Scientist: An aspartate sits in a loop of this bacterial four-helix bundle protein, beside a helical surface bearing methionine and leucine. How does a nanobody fit there?

The target: MSNMKNYKNLIVWQKAHANDVMVIELIESFKNCISLNVIGRQLMKFITSMSADIAEGHQSFVGKRYSAFLNYALRSTYGSDNWLTLSVDSPRLNGKIDKALLESIRSRNIEVIKKLSTIIKRLRKRSVTEQPHSLMA

The starting nanobody: QVQLVESGGGLVQPGGSLRLSCVASGFTSRTPILNWFRQAPGKEREFVAGVLVRSGITYYADSVKGRFTVSRDDAKNTVYLQMNSLKPEDTGVYYCKRTFGFTGSELWGQGTQVTVSS

Modelled complex:
């Protein structure tokens, strides 16, 4: 239990976790229809994977393996953005979705993307500089 | 019958503060989303701030972040919008809205006028 609270101190995890809660409330507010049932299931899959991959990567790994888990989280963030974008762009879903909450989630996802990308770049830079100089040509 | 009633609007100088209230009366659903919107003269309604009532998570339009705060009093079935550092561009009619999930219905209040001018 005490080791688990370490990932909870990460700002990127805190933002991802809040997005999970926001997506759940958004899905619960959907007007019942076939399209939104499908979209809701996809959103749940991607947004919950995002925060889970951040937590697992931070707690379990360093270096390249940590970076790999953050890339999984980044892919999940883009996957969730795809479905949120479809929900905004489909005129037939007007009046069936709380657009204000949806747009706030999209904005927060951008913040998560930026933070994940920054961390991944830092991890790749450290990996490159730690390689031994094996050849003098 | 569920009704939303906004109150607390008025005339205030730039830099001043107001607290708006949104009171729900009558039978209420468990719909957890309440949003504040505003409409300036000649413009369309725009989102201001919102709250997820069950979790307490708040979210804000960029134009009001750091100046406005949403809070709630569940015992009074009331959501508040604390507006600080008011600017003339905050002038408009402020509405609260609840979205009901299983029907997709929206419930809007009648609005309360906020005027920020010297």
């Amino acid at each position: 239990m005490s080791n688990m609270k370490n990932y909870k101190n990460l700002i990127v995890w805190q933002k991802a976790h809040a997005n999970d809660v926001m997506v759940i409330e958004l899905i619960e507010s959907f007007k019942n229809c076939i399209s939104l049932n499908v979209i809701g299931r996809q959103l749940m899959k991607f947004i919950t994977s995002m925060s889970a991959d951040i937590a697992e990567g931070h707690q379990s790994f360093v270096g390249k393996r940590y970076s790999a888990f953050l890339n999984y989280a980044l892919r999940s963030t883009y996957g969730s953005d795809n479905w949120l974008t479809l929900s905004v762009d489909s005129p037939r879903l007007n009046g069936k979705i709380d657009k204000a909450l949806l747009e706030s989630i999209r904005s927060r996802n951008i913040e998560v993307i930026k933070k994940l990308s920054t961390i991944i770049k830092r991890l790749r830079k450290r990996s490159v500089t730690e390689q031994p100089h094996s050849l003098m040509a | 019958q569920v009704q939303l009633v906004e109150s607390g609007g008025g005339l205030v100088q730039p830099g001043g503060s107001l607290r708006l209230s949104c009171v729900a009366s009558g039978f209420t659903s468990r719909t957890p989303i309440l949003n504040w919107f505003r409409q300036a003269p000649g413009k369309e309604r725009e989102f201001v701030a919102g709250v997820l009532v069950r979790s307490g998570i708040t979210y804000y339009a960029d134009s009001v972040k750091g100046r406005f705060t949403v809070s709630r009093d569940d015992a009074k079935n009331t959501v508040y919008l604390q507006m600080n550092s008011l600017k003339p561009e905050d002038t408009g009619v402020y509405y609260c809205k609840r979205t009901f999930g299983f029907t997709g219905s929206e419930l809007w209040g009648q609005g309360t006028q906020v005027t920020v001018s010297s």

Colleague: All structures here are models, and their effects on binding are predicted rather than measured. Numbering is sequential along each chain, not by an antibody scheme. The aspartate, target Asp98, hydrogen-bonds with the nanobody's Asn35 and Thr99. Nearby, nanobody Ile33, Leu52, Ile57 and Tyr59 cover the patch around target Met22 and Leu101.

Scientist: What about p.Phe100Val/p.Phe102Gly in CDR3? Phe100 only grazes target Ser29, and Phe102 target Phe30 and Asn32.

Colleague: This mutant ranks better and becomes the incumbent. Val100 and Gly104 make backbone hydrogen bonds to target Lys31, Gly102 pairs backbone to backbone with target Phe30 and Asn32, and Thr99 now also packs against target Asp98. Shedding the rings probably lets the main chain approach the target's loop.

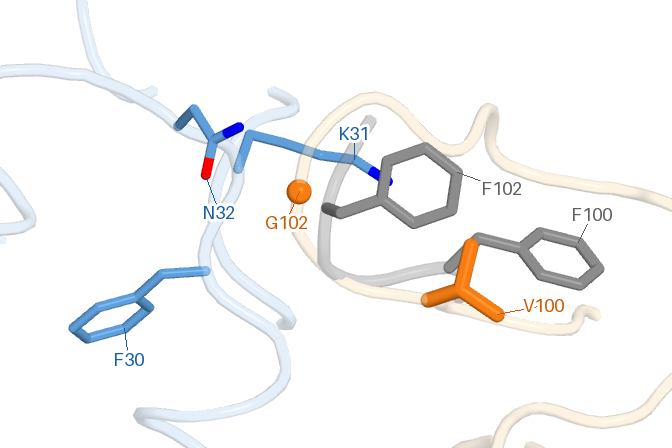
Substitutions p.Phe100Val/p.Phe102Gly near target Phe30, Lys31 and Asn32, with old side chains gray, new ones orange and target residues blue. In every panel, a dashed line is a polar contact in that particular model; a bond that most other predictions lack is treated as absent in the text.

Scientist: And p.Leu52Phe/p.Arg54Asp/p.Ser55Glu in CDR2? Leu52 rests on target Met22, Glu25 and Leu101, while Arg54 brushes target Glu25 and Ser55 target Val21.

Colleague: It ranks far worse, with no reliable binding position. The ring may crowd the patch, and the new acids may repel target Glu25.

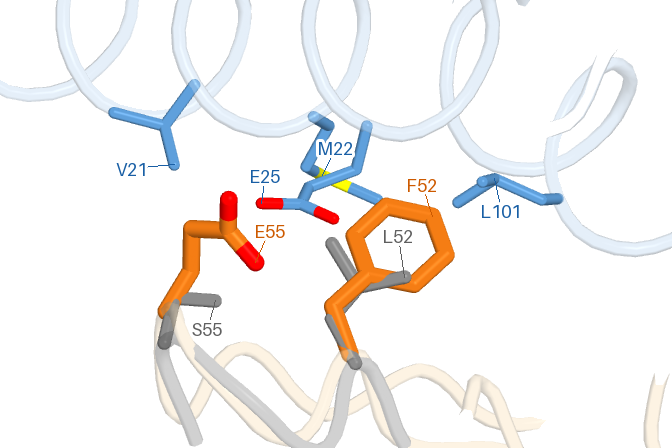
Substitutions p.Leu52Phe/p.Ser55Glu overlaid on the earlier pose, with target Val21, Met22, Glu25 and Leu101.

Scientist: How does p.Val100His/p.Ser105Pro fare? Val100's backbone bonds to target Lys31, which Ser105 touches lightly.

Colleague: Far worse than the incumbent. His100 merely skims that lysine, Pro105 makes no lasting contact, and Gly102 loses its bond with target Asn32. Either a bulkier side chain or proline's rigidity could distort CDR3.

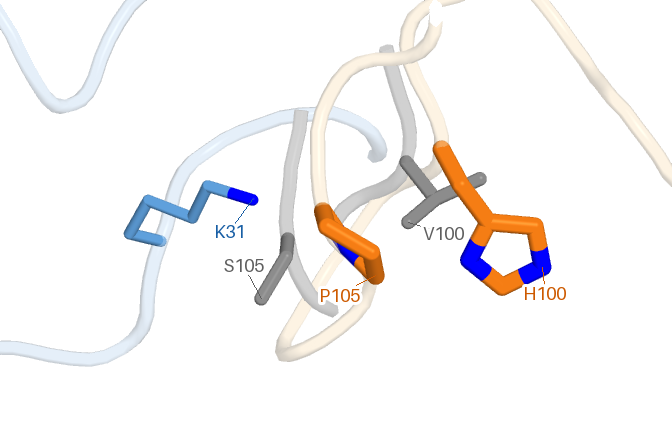
Substitutions p.Val100His/p.Ser105Pro beside target Lys31.

Scientist: Take p.Tyr59Ile/p.Thr99Val. Tyr59 lies against target Met22, Leu101 and Ser104, and Thr99 bonds to and packs against target Asp98.

Colleague: The pair ranks far worse, and its placement is uncertain. Valine has threonine's shape but no hydroxyl for the aspartate, and isoleucine probably covers less than tyrosine's ring.

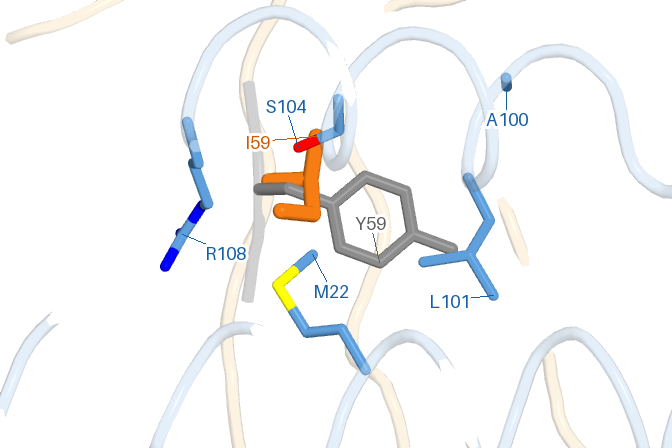
Substitution p.Tyr59Ile on the earlier pose, facing target Met22, Leu101 and Ser104.

Scientist: What of p.Tyr59Leu/p.Gly102Lys? That changes the same tyrosine and the glycine paired with target Phe30 and Asn32.

Colleague: This ranks far worse too, without a trustworthy pose. Leucine is hydrophobic but lacks a flat face, and lysine may hinder the close backbone approach.

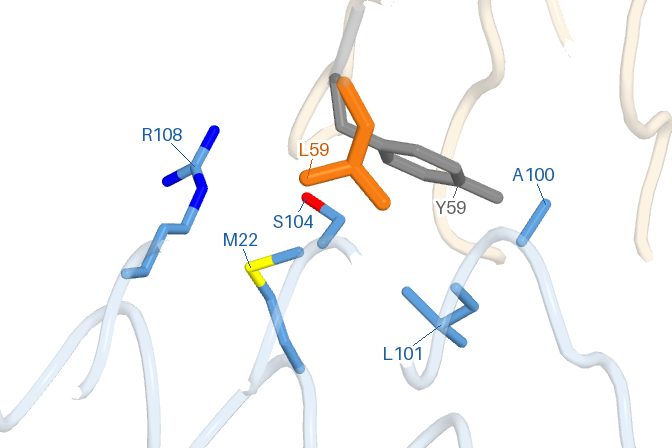
Substitution p.Tyr59Leu set into the earlier pose near target Met22, Leu101 and Ser104.

Scientist: And p.Arg30Asn/p.Leu34Ala/p.Glu106Gln? Arg30 and Leu34 in CDR1 have no steady contacts, and Glu106 grazes target Lys31 and Gly95.

Colleague: It ranks better and takes over as incumbent. Gln106 hydrogen-bonds to the backbone of target Ile97, while Asn30 and Ala34 still make no steady contact. Salt bridges appear from Arg54 to target Glu25 and from Lys97 to target Asp98. CDR3 trades its bonds with target Phe30, Lys31 and Asn32 for backbone pairing of Gly102 with target Glu28 and Gly104 with target Ser29. Removing a negative charge near the aspartate plausibly helps, though no substitution can be credited alone.

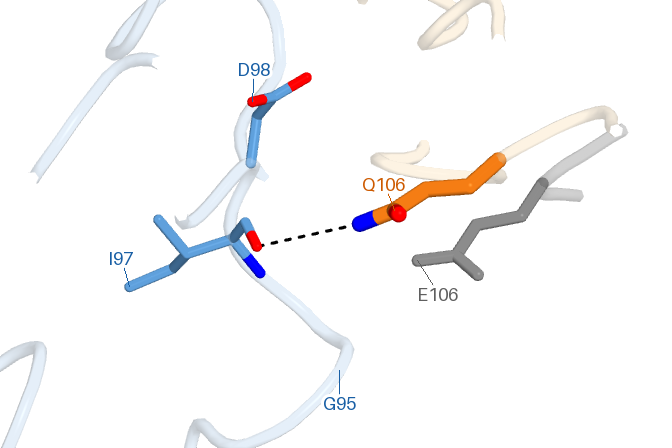
Substitution p.Glu106Gln with target Gly95, Ile97 and Asp98.

Scientist: What happens with p.Leu52Glu/p.Val100Ala? Leu52 still sits on target Met22, Glu25 and Leu101, and Val100 now just brushes target Ser29.

Colleague: The mutant ranks far worse and finds no convincing position. A carboxylate probably suits neither the hydrophobic patch nor the neighbouring glutamate, though alanine may contribute.

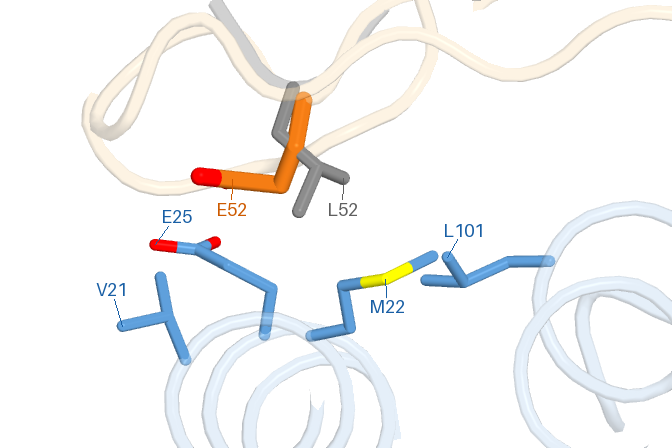
Substitution p.Leu52Glu placed on the earlier pose, with target Met22, Glu25 and Leu101.

Scientist: Consider p.Tyr59Asn/p.Gly104Arg, replacing the ring over target Met22 and Leu101 and the glycine bonded to target Ser29.

Colleague: It ranks far worse, with its docking unresolved. Asparagine is likely too short and polar for the patch, and arginine may disturb CDR3's bend.

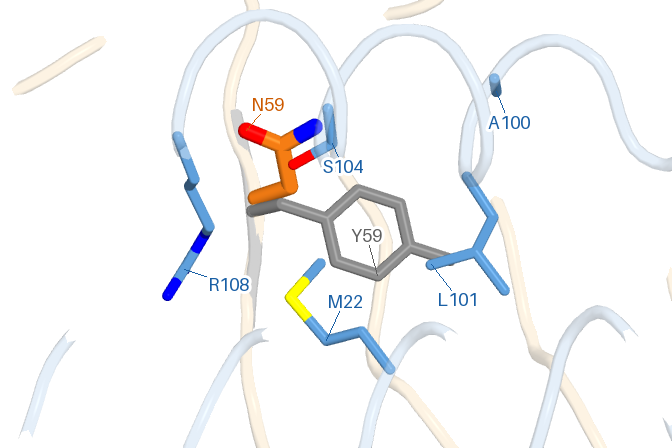
Substitution p.Tyr59Asn overlaid on the earlier pose near target Met22, Leu101 and Ser104.

Scientist: How about p.Ile33Trp/p.Leu52Asn/p.Gly102Ala? Ile33 packs against target Asp98 and Leu101, Leu52 shares that leucine, and Gly102 pairs with target Glu28.

Colleague: Together they rank far worse, leaving no dependable pose. Tryptophan may be too large, asparagine gives up hydrophobic surface, and even a methyl could restrict the loop.

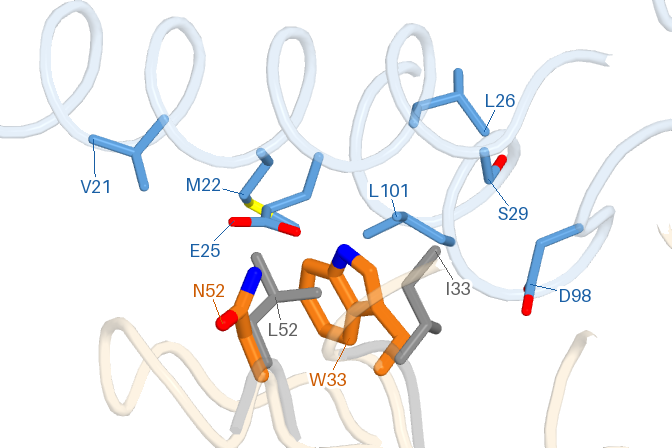
Substitutions p.Ile33Trp/p.Leu52Asn on the earlier pose, with target Met22, Glu25, Asp98 and Leu101.

Scientist: And p.Ile33Leu/p.Arg54Ser/p.Gly101Leu? Besides that isoleucine, it alters the arginine bridging to target Glu25 and a glycine skimming target Glu28 and Ser29.

Colleague: The ranking is far worse, and the placement doubtful. Serine cannot form the salt bridge, and the leucines may fit poorly, one branching differently from isoleucine and the other adding bulk.

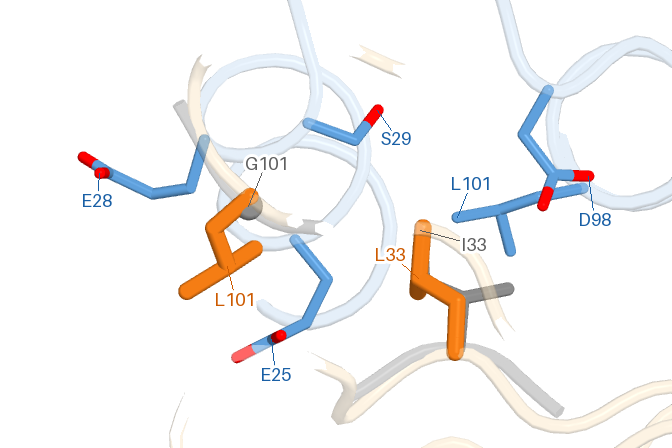
Substitutions p.Ile33Leu/p.Gly101Leu with target Glu28, Ser29, Asp98 and Leu101.

Scientist: What about p.Ile57Trp/p.Tyr59Met/p.Lys97Arg? Ile57 covers target Ala18, Val21 and Met22, Tyr59 adjoins it, and Lys97 bridges to target Asp98.

Colleague: That ranks far worse, with no settled binding mode. Arginine keeps the charge, so shape is the likelier problem: a bulky indole, a flexible methionine or a broader basic group.

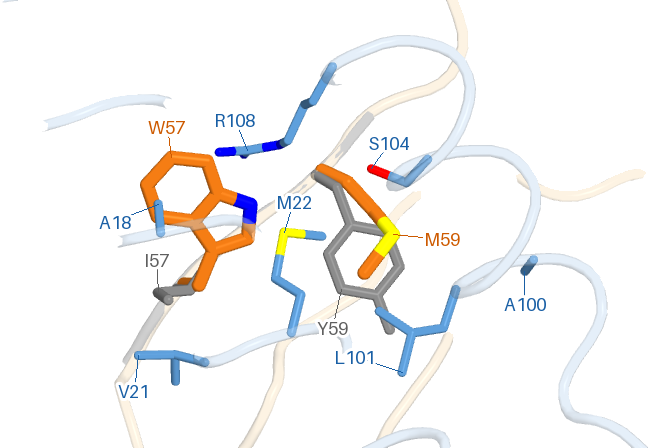
Substitutions p.Ile57Trp/p.Tyr59Met laid onto the earlier pose, with target Ala18, Val21, Met22 and Leu101.

Scientist: Take p.Thr58Ile/p.Tyr59His/p.Gly102Ser. Thr58's backbone bonds to target Arg108, Tyr59 covers target Met22 and Leu101, and Gly102 meets target Glu28.

Colleague: It ranks far worse and cannot be placed reliably. Isoleucine could keep a backbone bond, so the smaller, more polar histidine ring or the loss of glycine seems likelier to matter.

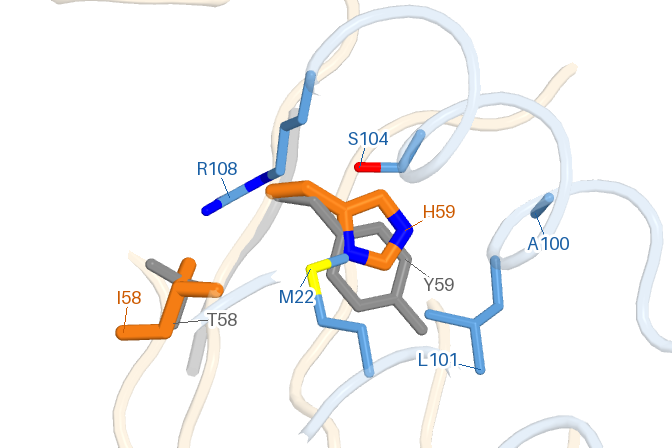
Substitutions p.Thr58Ile/p.Tyr59His on the earlier pose, with target Met22, Leu101, Ser104 and Arg108.

Scientist: And p.Ser55Ile/p.Tyr59Leu? Ser55 hardly reaches target Val21, while Tyr59 spans target Met22, Leu101 and Ser104.

Colleague: Again the mutant ranks far worse, its pose uncertain. Since the serine does so little, this points toward the tyrosine, although isoleucine could also reshape CDR2.

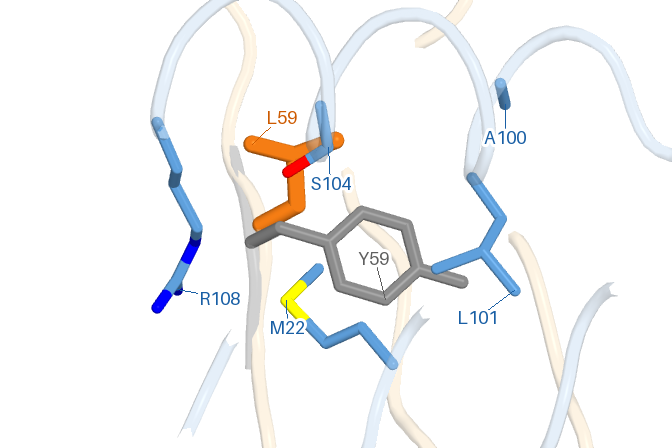
Substitution p.Tyr59Leu overlaid on the earlier pose beside target Met22, Leu101 and Ser104.

Scientist: How does p.Ile33His/p.Leu52His/p.Tyr59Glu do? All the original residues press on target Leu101.

Colleague: It ranks far worse, with no credible docking. Polar replacements presumably dismantle the hydrophobic cover over that leucine.

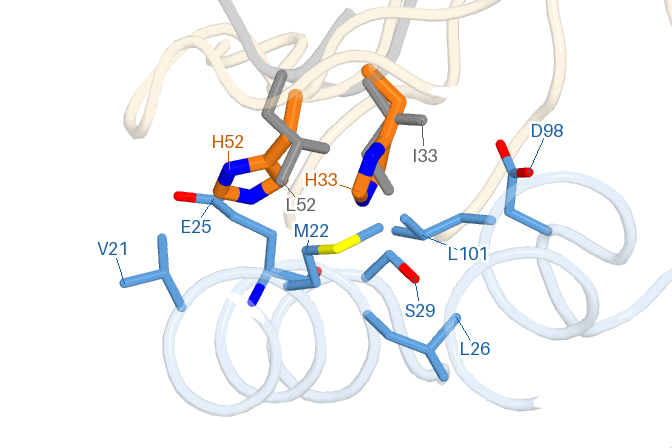
Substitutions p.Ile33His/p.Leu52His on the earlier pose, with target Met22, Glu25, Asp98 and Leu101.

Scientist: What of p.Arg54Asp/p.Ser55Glu/p.Gly101Phe? Arg54 bridges to target Glu25, Ser55 grazes target Val21, and Gly101 skims target Glu28 and Ser29.

Colleague: This ranks far worse and lacks a reliable position. Likely repulsion replaces the salt bridge, and phenylalanine may crowd CDR3 against the helix.

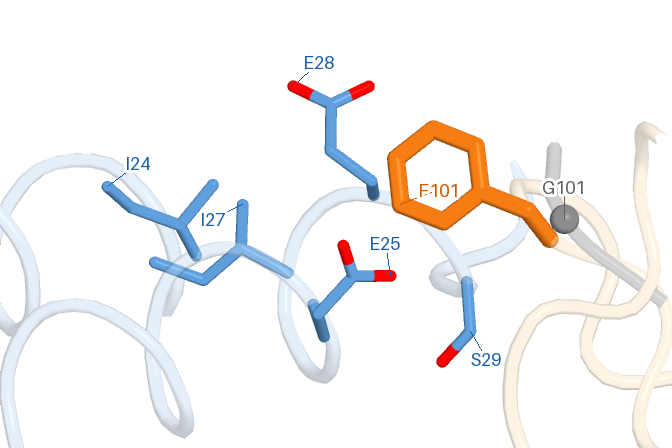
Substitution p.Gly101Phe set onto the earlier pose near target Glu25, Glu28 and Ser29.

Scientist: Which design comes out best?

Colleague: The incumbent, carrying p.Arg30Asn/p.Leu34Ala/p.Phe100Val/p.Phe102Gly/p.Glu106Gln. It ranks far better than the start, and its predicted interface is moderately confident.

Its sequence: QVQLVESGGGLVQPGGSLRLSCVASGFTSNTPIANWFRQAPGKEREFVAGVLVRSGITYYADSVKGRFTVSRDDAKNTVYLQMNSLKPEDTGVYYCKRTVGGTGSQLWGQGTQVTVSS

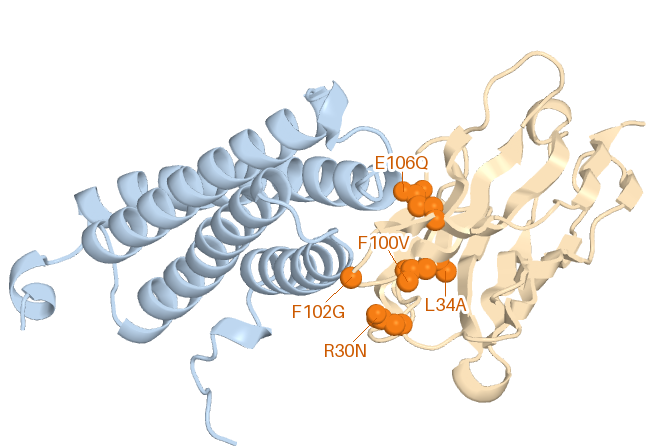
The whole final complex, target pale blue and nanobody pale orange, with side chains that differ from the start as orange spheres.

Scientist: So what does this target want from a binder?

Colleague: The predictions favor a fitted hydrophobic cover over target Met22 and Leu101: aliphatic Ile33, Leu52 and Ile57 with aromatic Tyr59, and framework Phe47 alongside on target Ala100. Around it they favor partners for the acids, with Arg54 facing target Glu25, and Lys97, Asn35 and Thr99 facing target Asp98. Glycines at nanobody positions 101, 102 and 104 appear to let CDR3 lie against target Glu28 and Ser29, while neutral Gln106 bonds to the backbone of target Ile97.

They disfavor polar or oversized residues in the hydrophobic cover, smaller replacements for Tyr59, acids near target Glu25, and added bulk on those glycines. Every mutant combines substitutions, so these preferences are inferred from patterns rather than established position by position.